How does a binder hold on to a helical surface where oily side chains lie among amides and acids? That is the problem posed by this site on the flagellar protein FliT from Clostridium. Covering nonpolar surface is generally favorable, but any polar group buried along with it gives up water and needs a new partner.

The target sequence is: MNIEEHFINYKNITLIIIQTVKAEEYDKLDEIFLQRQLILDEMNTANYSKEELNKYYLKYGIEKLNKLLASEMKVKREYLLKKIKQNKKKQAGMAGYNNISAKAVFLSKKI

The binder is a nanobody, which starts as: QVQLQESGGGLVQAGGSLRLSCTTSGLTLDKYYLSWFRQAPGEEREFVGAILWSIGLTDYADSVKGRFTISRDNAKNTFYLQMNSLKTEDTAVYYCAASRINFTRDEEDYRYWGQGTQVTVSS

Backbone model:
Amino acid sequence: MNIEEHFINYKNITLIIIQTVKAEEYDKLDEIFLQRQLILDEMNTANYSKEELNKYYLKYGIEKLNKLLASEMKVKREYLLKKIKQNKKKQAGMAGYNNISAKAVFLSKKI
Amino acid sequence: QVQLQESGGGLVQAGGSLRLSCTTSGLTLDKYYLSWFRQAPGEEREFVGAILWSIGLTDYADSVKGRFTISRDNAKNTFYLQMNSLKTEDTAVYYCAASRINFTRDEEDYRYWGQGTQVTVSS
């Protein structure tokens, strides 16, 4: 598998991730992100030069795709937080209580 | 040596069902995108549907969406095309194929192909 085919796979799977976020099918995201990480790992194993990597990074618009994904995830996260706050206000208004004990779930933020 | 072999083709009446199988050998299937294509007489070969083996994520052409379902059996290195509510327009030779390029409907991206199996849907 050559370097260009790796970048085509990265582009295609990133588009699928974006579609999955837009469809709010969050249960599928972990597996799809894992598949994207496997593409990155294969590229790292191949030891391509920085010049080769940059050529195809630019050719397939990878920066724009990554920014689009980050933007879509941010919009969806803000929407979900707004819904959670609205539910807290309704519960607090009924119970006079607004403390929430939530377990923090750390997801790996490194890609 | 890589081999893909279709089976399960035949004659079926419109409205009926048929299940095709593609048995593979010589592939590390977790690295492959697996697809069904079909070719009617005098037509170009067209994409029918696909599965990403590693996670089971599927894609379908609009003409078959809701009628056809792709599944896999990890233990048998086999994936399937379940065809329901068959129409005479579904008459074609059906091929299975494998690509290292994921989420592609372009037949030129598929390196490995089966020999094909005939499906004939009668009115």

All structures and binding effects described here are computed, and none has been measured. Residues are numbered sequentially along each chain, not by an antibody scheme.

At the start, the binder's CDR2 loop meets target E31 and Q35 through S54 and I55. In CDR3, residues R100 to F103 run along target M1, E5, N9, N12, I13 and I16, and R100 also forms a salt bridge with target E42.

Q: Is N102Y, in CDR3, predicted to impair binding to the target?

A: No, predicted binding improves greatly. Tyrosine keeps the backbone hydrogen bonds to target N9 and N12 and adds packing against N9, I13, Q35 and I39, probably covering surface that asparagine cannot. Elsewhere, binder K31 gains a salt bridge with target E42, and binder L52 settles against target Q35. This mutant becomes the running best.

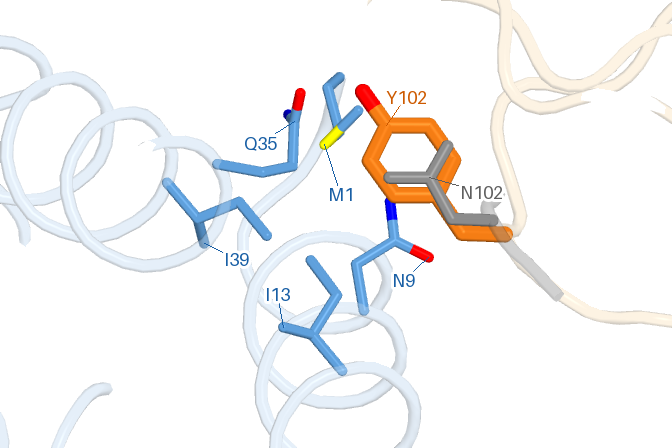
N102Y is shown with target M1, N9, I13, Q35 and I39, with the old side chain gray, the new one orange and target residues blue. Throughout, dashed lines are the polar contacts of just the one model drawn; the text goes by what most predictions agree on, which may be fewer bonds.

Q: Do L57F in CDR2 and Y102L in CDR3 together sacrifice modelled binding strength?

A: No, modelled strength improves. Binder L57 only grazes target I16 and I32, whereas the larger F57 rests against both nonpolar side chains. L102 keeps the backbone bonds, but its packing narrows to target N9. Neither mutation can be credited alone, and both are carried forward in the running best.

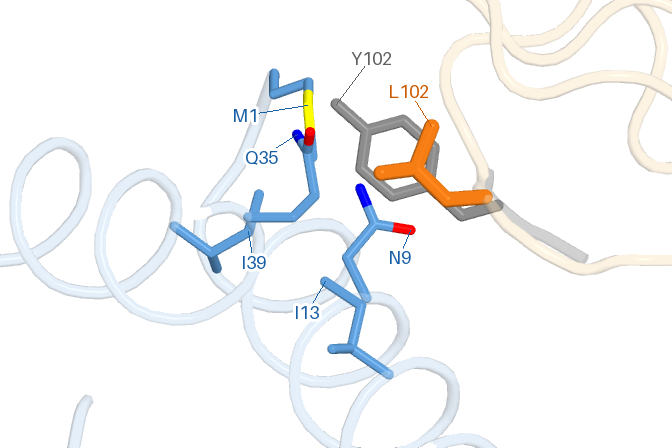
Y102L is shown with target M1, N9, I13, Q35 and I39.

Q: How would binding shift if the binder took on I55R and L102N?

A: It is predicted to weaken sharply. Position 55 trades target E31 for L38, and position 102 loses its backbone bond to target N9. The whole pose moves: despite new contacts by binder F57 and K65, S54 loses its bond to target Q35, and R100 lets go of target M1 and N9. Either polar replacement could be responsible, and neither is kept.

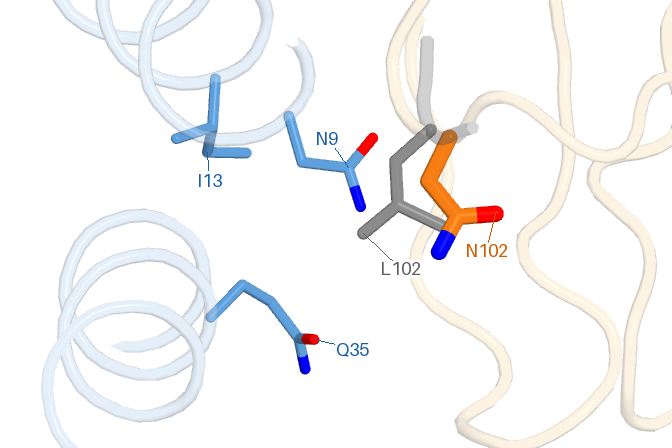
L102N is shown with target N9, I13 and Q35.

Q: Does the L102T mutant hold on to the target more tightly?

A: Seemingly not; its predicted grip loosens. The backbone bonds to target N9 and N12 survive, but the packing against N9 goes. Threonine is shorter and more polar, and probably covers this spot less well. L102 stays.

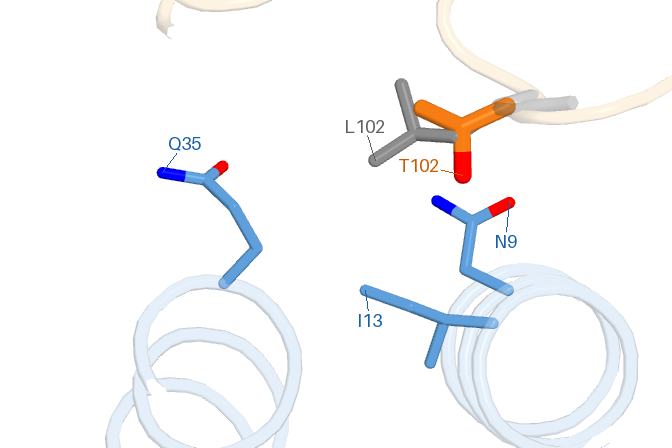
L102T is shown beside target N9, I13 and Q35.

Q: Do R100S and I101S, both in CDR3, impair binding?

A: Yes, predicted binding is severely impaired. In the running best, R100 lies against target M1 and bonds through its backbone to N9, while I101 meets target E5 and I8. The mutant cannot be placed reliably on the target, so its contacts are unknown. Two small serines plausibly offer too little surface, and the pair is dropped.

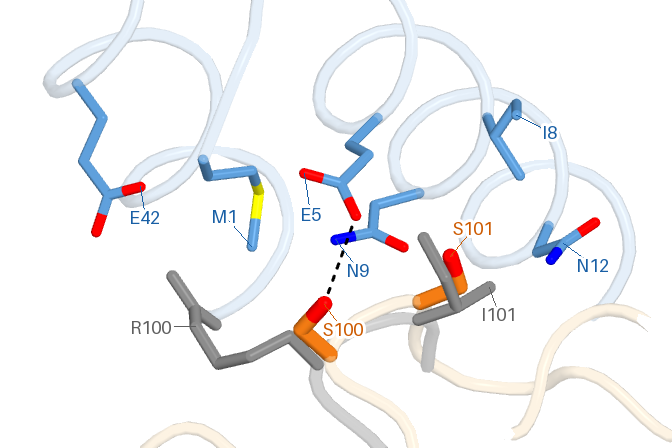
R100S and I101S are shown with target M1, E5, I8, N9, N12 and E42.

Q: Does L52T, in CDR2, sacrifice binding strength?

A: Yes, a great deal of computed strength is lost. Leucine leans on target Q35, while threonine finds no lasting contact. Glutamine has a polar tip but also methylene groups to pack against, and threonine is probably too short to reach them. L52 stays.

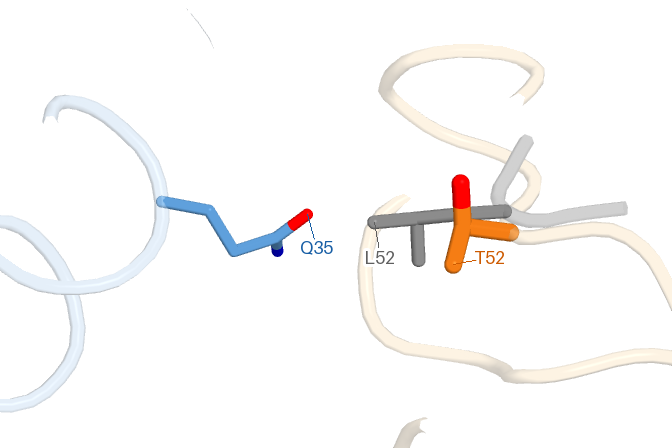
L52T is shown with target Q35.

Q: How would binding shift if the binder took on R100Q?

A: It is expected to weaken greatly. The backbone bond to target N9 remains, but the contact with target M1 disappears. Arginine's reach may matter, as may its positive charge near the acidic E5 and E42 of the target. The running best keeps R100.

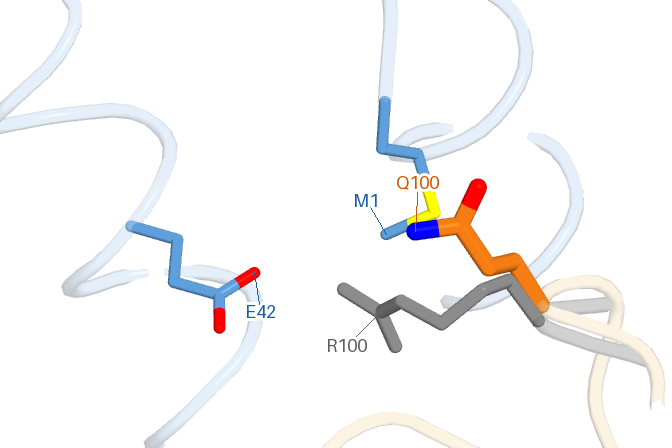
R100Q is shown with target M1 and E42.

Q: Does the mutant with I55P and I101V hold on more tightly?

A: Seemingly not; its modelled grip is far looser. P55 still meets target E31, but V101 only brushes target E5, I8 and N9, where isoleucine packs against the first two. Binder S54 now bonds to target Q35 through the backbone, and F57 picks up target K28. Lost packing at 101 or proline's constraint on CDR2 could each contribute, and neither mutation is kept.

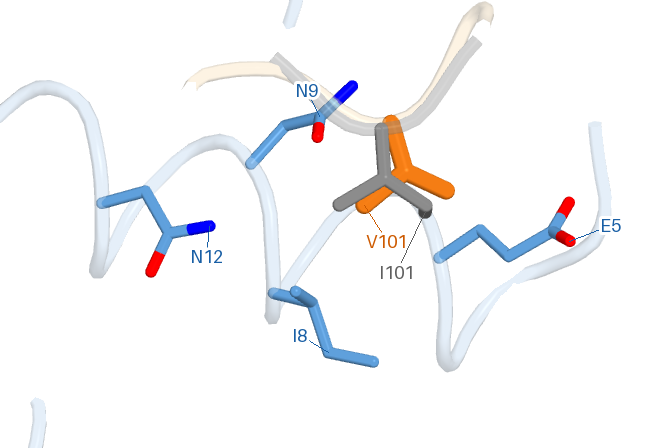
I101V is shown with target E5, I8, N9 and N12.

Q: Does F103I, in CDR3, impair binding?

A: Yes, predicted binding suffers badly. Phenylalanine spans target N12, I13 and I16, whereas isoleucine misses I13. Binder F57 also loses target I32. The smaller, branched side chain seems a poor substitute for a ring on this largely nonpolar patch, and F103 stays.

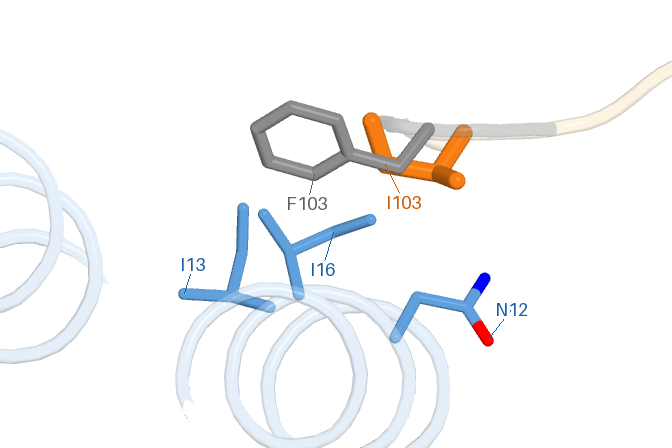
F103I is shown with target N12, I13 and I16.

Q: Do L52I and I55V together sacrifice binding strength?

A: No, computed strength is about the same. I52 contacts target Q35 as leucine does, and V55 keeps target E31 while adding L34 and Q35. These conservative nonpolar swaps appear to be tolerated as a pair, but the added contacts bring no clear gain. The running best is unchanged.

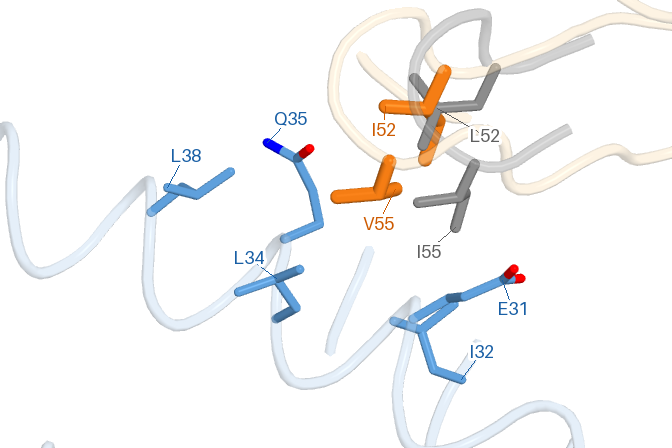
I55V and L52I are shown with target E31, I32, L34, Q35 and L38.

Q: How would binding shift if the binder took on F103L?

A: It is predicted to weaken markedly. Leucine reaches the same target residues as phenylalanine, N12, I13 and I16, although binder F57 again loses target I32. The contacts alone hardly explain so large a drop. Taken with F103I, it suggests that the broad, flat ring matters beyond simple oiliness. F103 is retained.

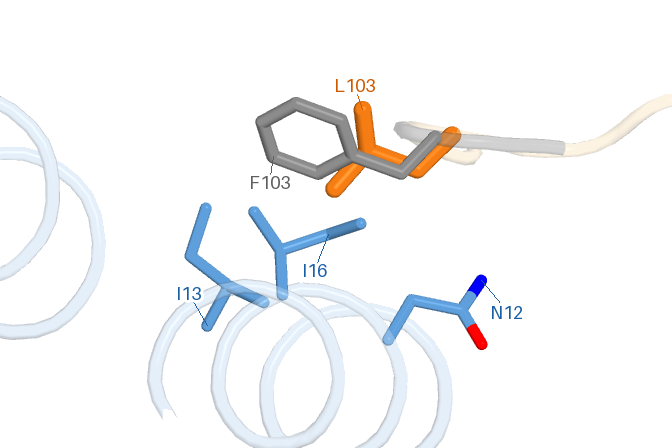
F103L is shown beside target N12, I13 and I16.

Q: Does the L102Q mutant hold on to the target more tightly?

A: Seemingly not; its computed grip is much weaker. Glutamine preserves the backbone bonds to target N9 and N12 and the packing against N9, and binder R100 even gains a salt bridge with target E5. The contacts do not account for the loss, though partly burying a polar amide may be costly. L102 stays.

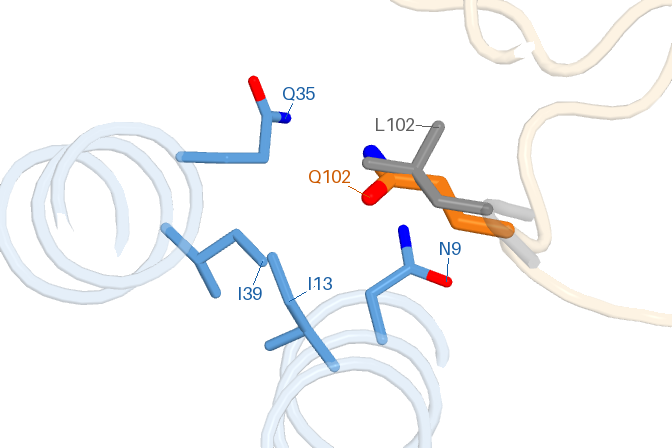
L102Q is shown with target N9, I13, Q35 and I39.

Q: Does L52F impair binding to the target?

A: No, it improves predicted binding. Phenylalanine lies against target Q35 just as leucine does, while binder F57 loses target I32, so no new partner explains the gain. A broader nonpolar face may cover Q35 better, which would also fit the loss with threonine and the apparent tolerance of isoleucine. F52 joins the running best.

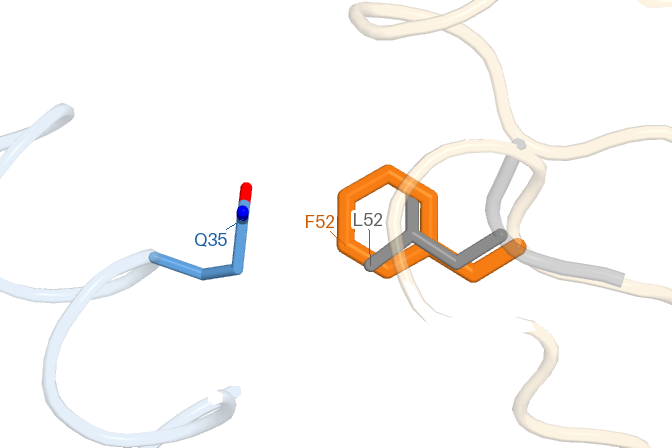
L52F is shown with target Q35.

Q: Do S54P in CDR2 and R100Y in CDR3 sacrifice binding strength?

A: Yes, modelled strength falls steeply. Proline touches target Q35 but lacks serine's hydrogen bond to it. Tyrosine keeps the contact with target M1 and the backbone bond to N9, but not the salt bridge that R100 makes with target E42 in the running best. Binder I55 and L102 also lose target Q35 and I13, respectively. The two mutations' effects cannot be separated, and both are dropped.

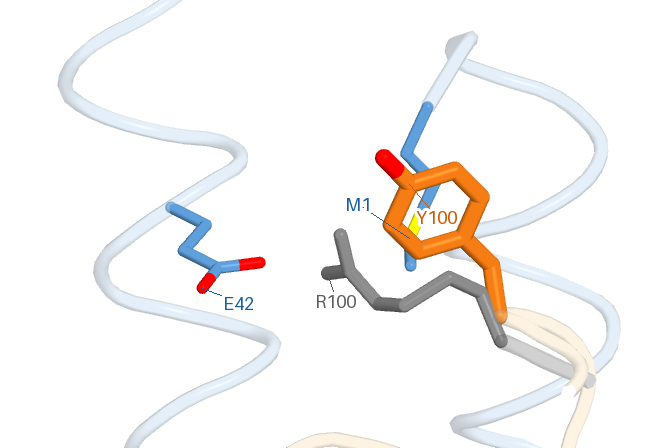
R100Y is shown with target M1 and E42.

Q: How would binding shift if the binder, now carrying F52, took on L102Q?

A: It is again expected to weaken greatly. The backbone bonds to target N9 and N12 and the packing against N9 persist, but leucine here also reaches target I13, and glutamine does not. Binder R100 loses its salt bridge with target E42 as well. The same outcome in two backgrounds points to a preference for hydrophobic bulk at 102, and leucine stays.

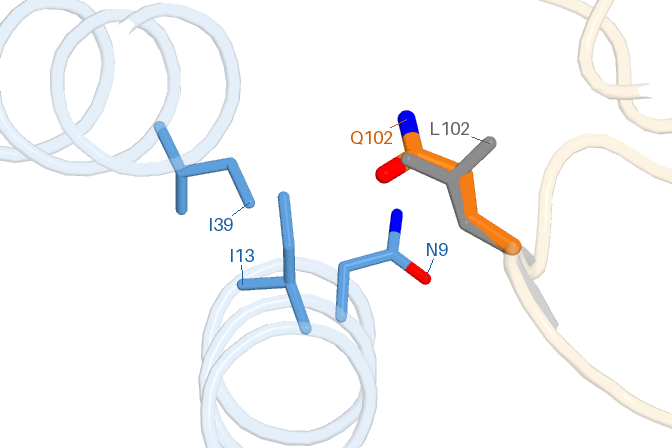
L102Q is shown beside target N9, I13 and I39.

Q: Does the S54T mutant hold on to the target more tightly?

A: Seemingly not; its predicted grip slackens. Serine hydrogen bonds to target Q35, whereas threonine only skims it. Both carry a hydroxyl, so the added methyl group may keep it from lining up. S54 stays.

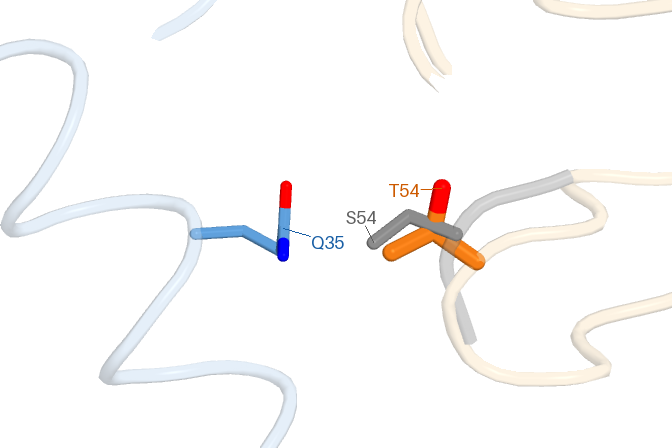
S54T is shown with target Q35.

Q: Do I101H and L102H together impair binding?

A: Yes, computed binding is heavily impaired. In the running best, I101 rests on target E5, while L102 packs against target N9 and I13 and bonds through its backbone to N9 and N12. No dependable placement emerges for the mutant, so its contacts cannot be read. Two polar rings may fit poorly where aliphatic side chains sit, and neither is kept.

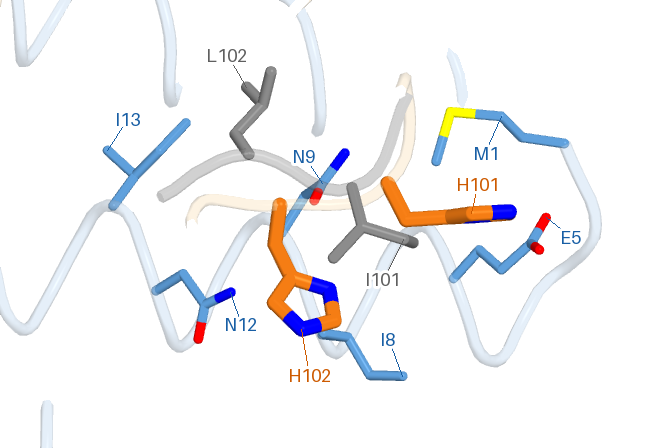
L102H and I101H, laid onto the earlier design's pose, are shown with target M1, E5, I8, N9, N12 and I13.

The best design overall differs from the start by L52F, L57F and N102L. It is predicted to bind far better than the starting nanobody, and its interface is modelled with confidence.

Its sequence is: QVQLQESGGGLVQAGGSLRLSCTTSGLTLDKYYLSWFRQAPGEEREFVGAIFWSIGFTDYADSVKGRFTISRDNAKNTFYLQMNSLKTEDTAVYYCAASRILFTRDEEDYRYWGQGTQVTVSS

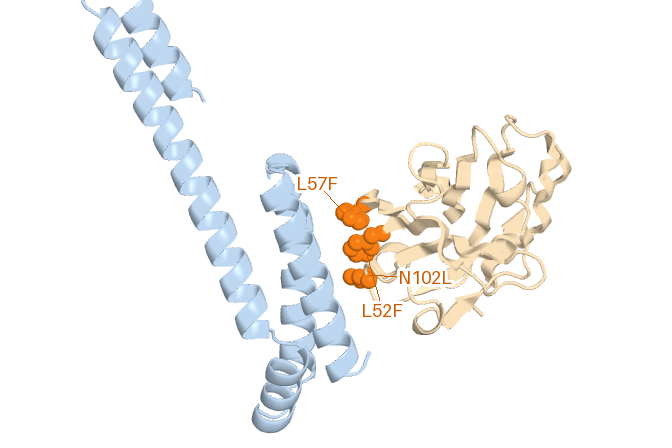
The whole final complex is shown with the target pale blue, the binder pale orange and the side chains that differ from the start as orange spheres.

The predictions favor a binder whose CDR3 backbone hydrogen bonds to target N9 and N12 while sizeable side chains cover the surrounding surface. They favor arginine at 100, reaching target M1 and E42, and phenylalanine at 103, across target N12, I13 and I16. Position 102 does best with hydrophobic bulk, as in leucine or tyrosine. Isoleucine at 101, against target E5, looks worth keeping, although it is only ever changed alongside another residue.

In CDR2, the predictions favor a large nonpolar side chain at 52, with phenylalanine the best tried, and a hydrogen-bonding serine at 54, both on target Q35. An aliphatic residue at 55 near target E31 and phenylalanine at 57 on target I16 are supported only by paired mutations. In CDR1, binder K31 adds a salt bridge to target E42, though its worth is untested.

The predictions argue against threonine at 52 or 54, asparagine, glutamine or threonine at 102, aliphatic replacements for the ring at 103, and giving up arginine at 100. Even where a replacement touches the same target residues, its shape and polarity can still decide how well it is predicted to bind.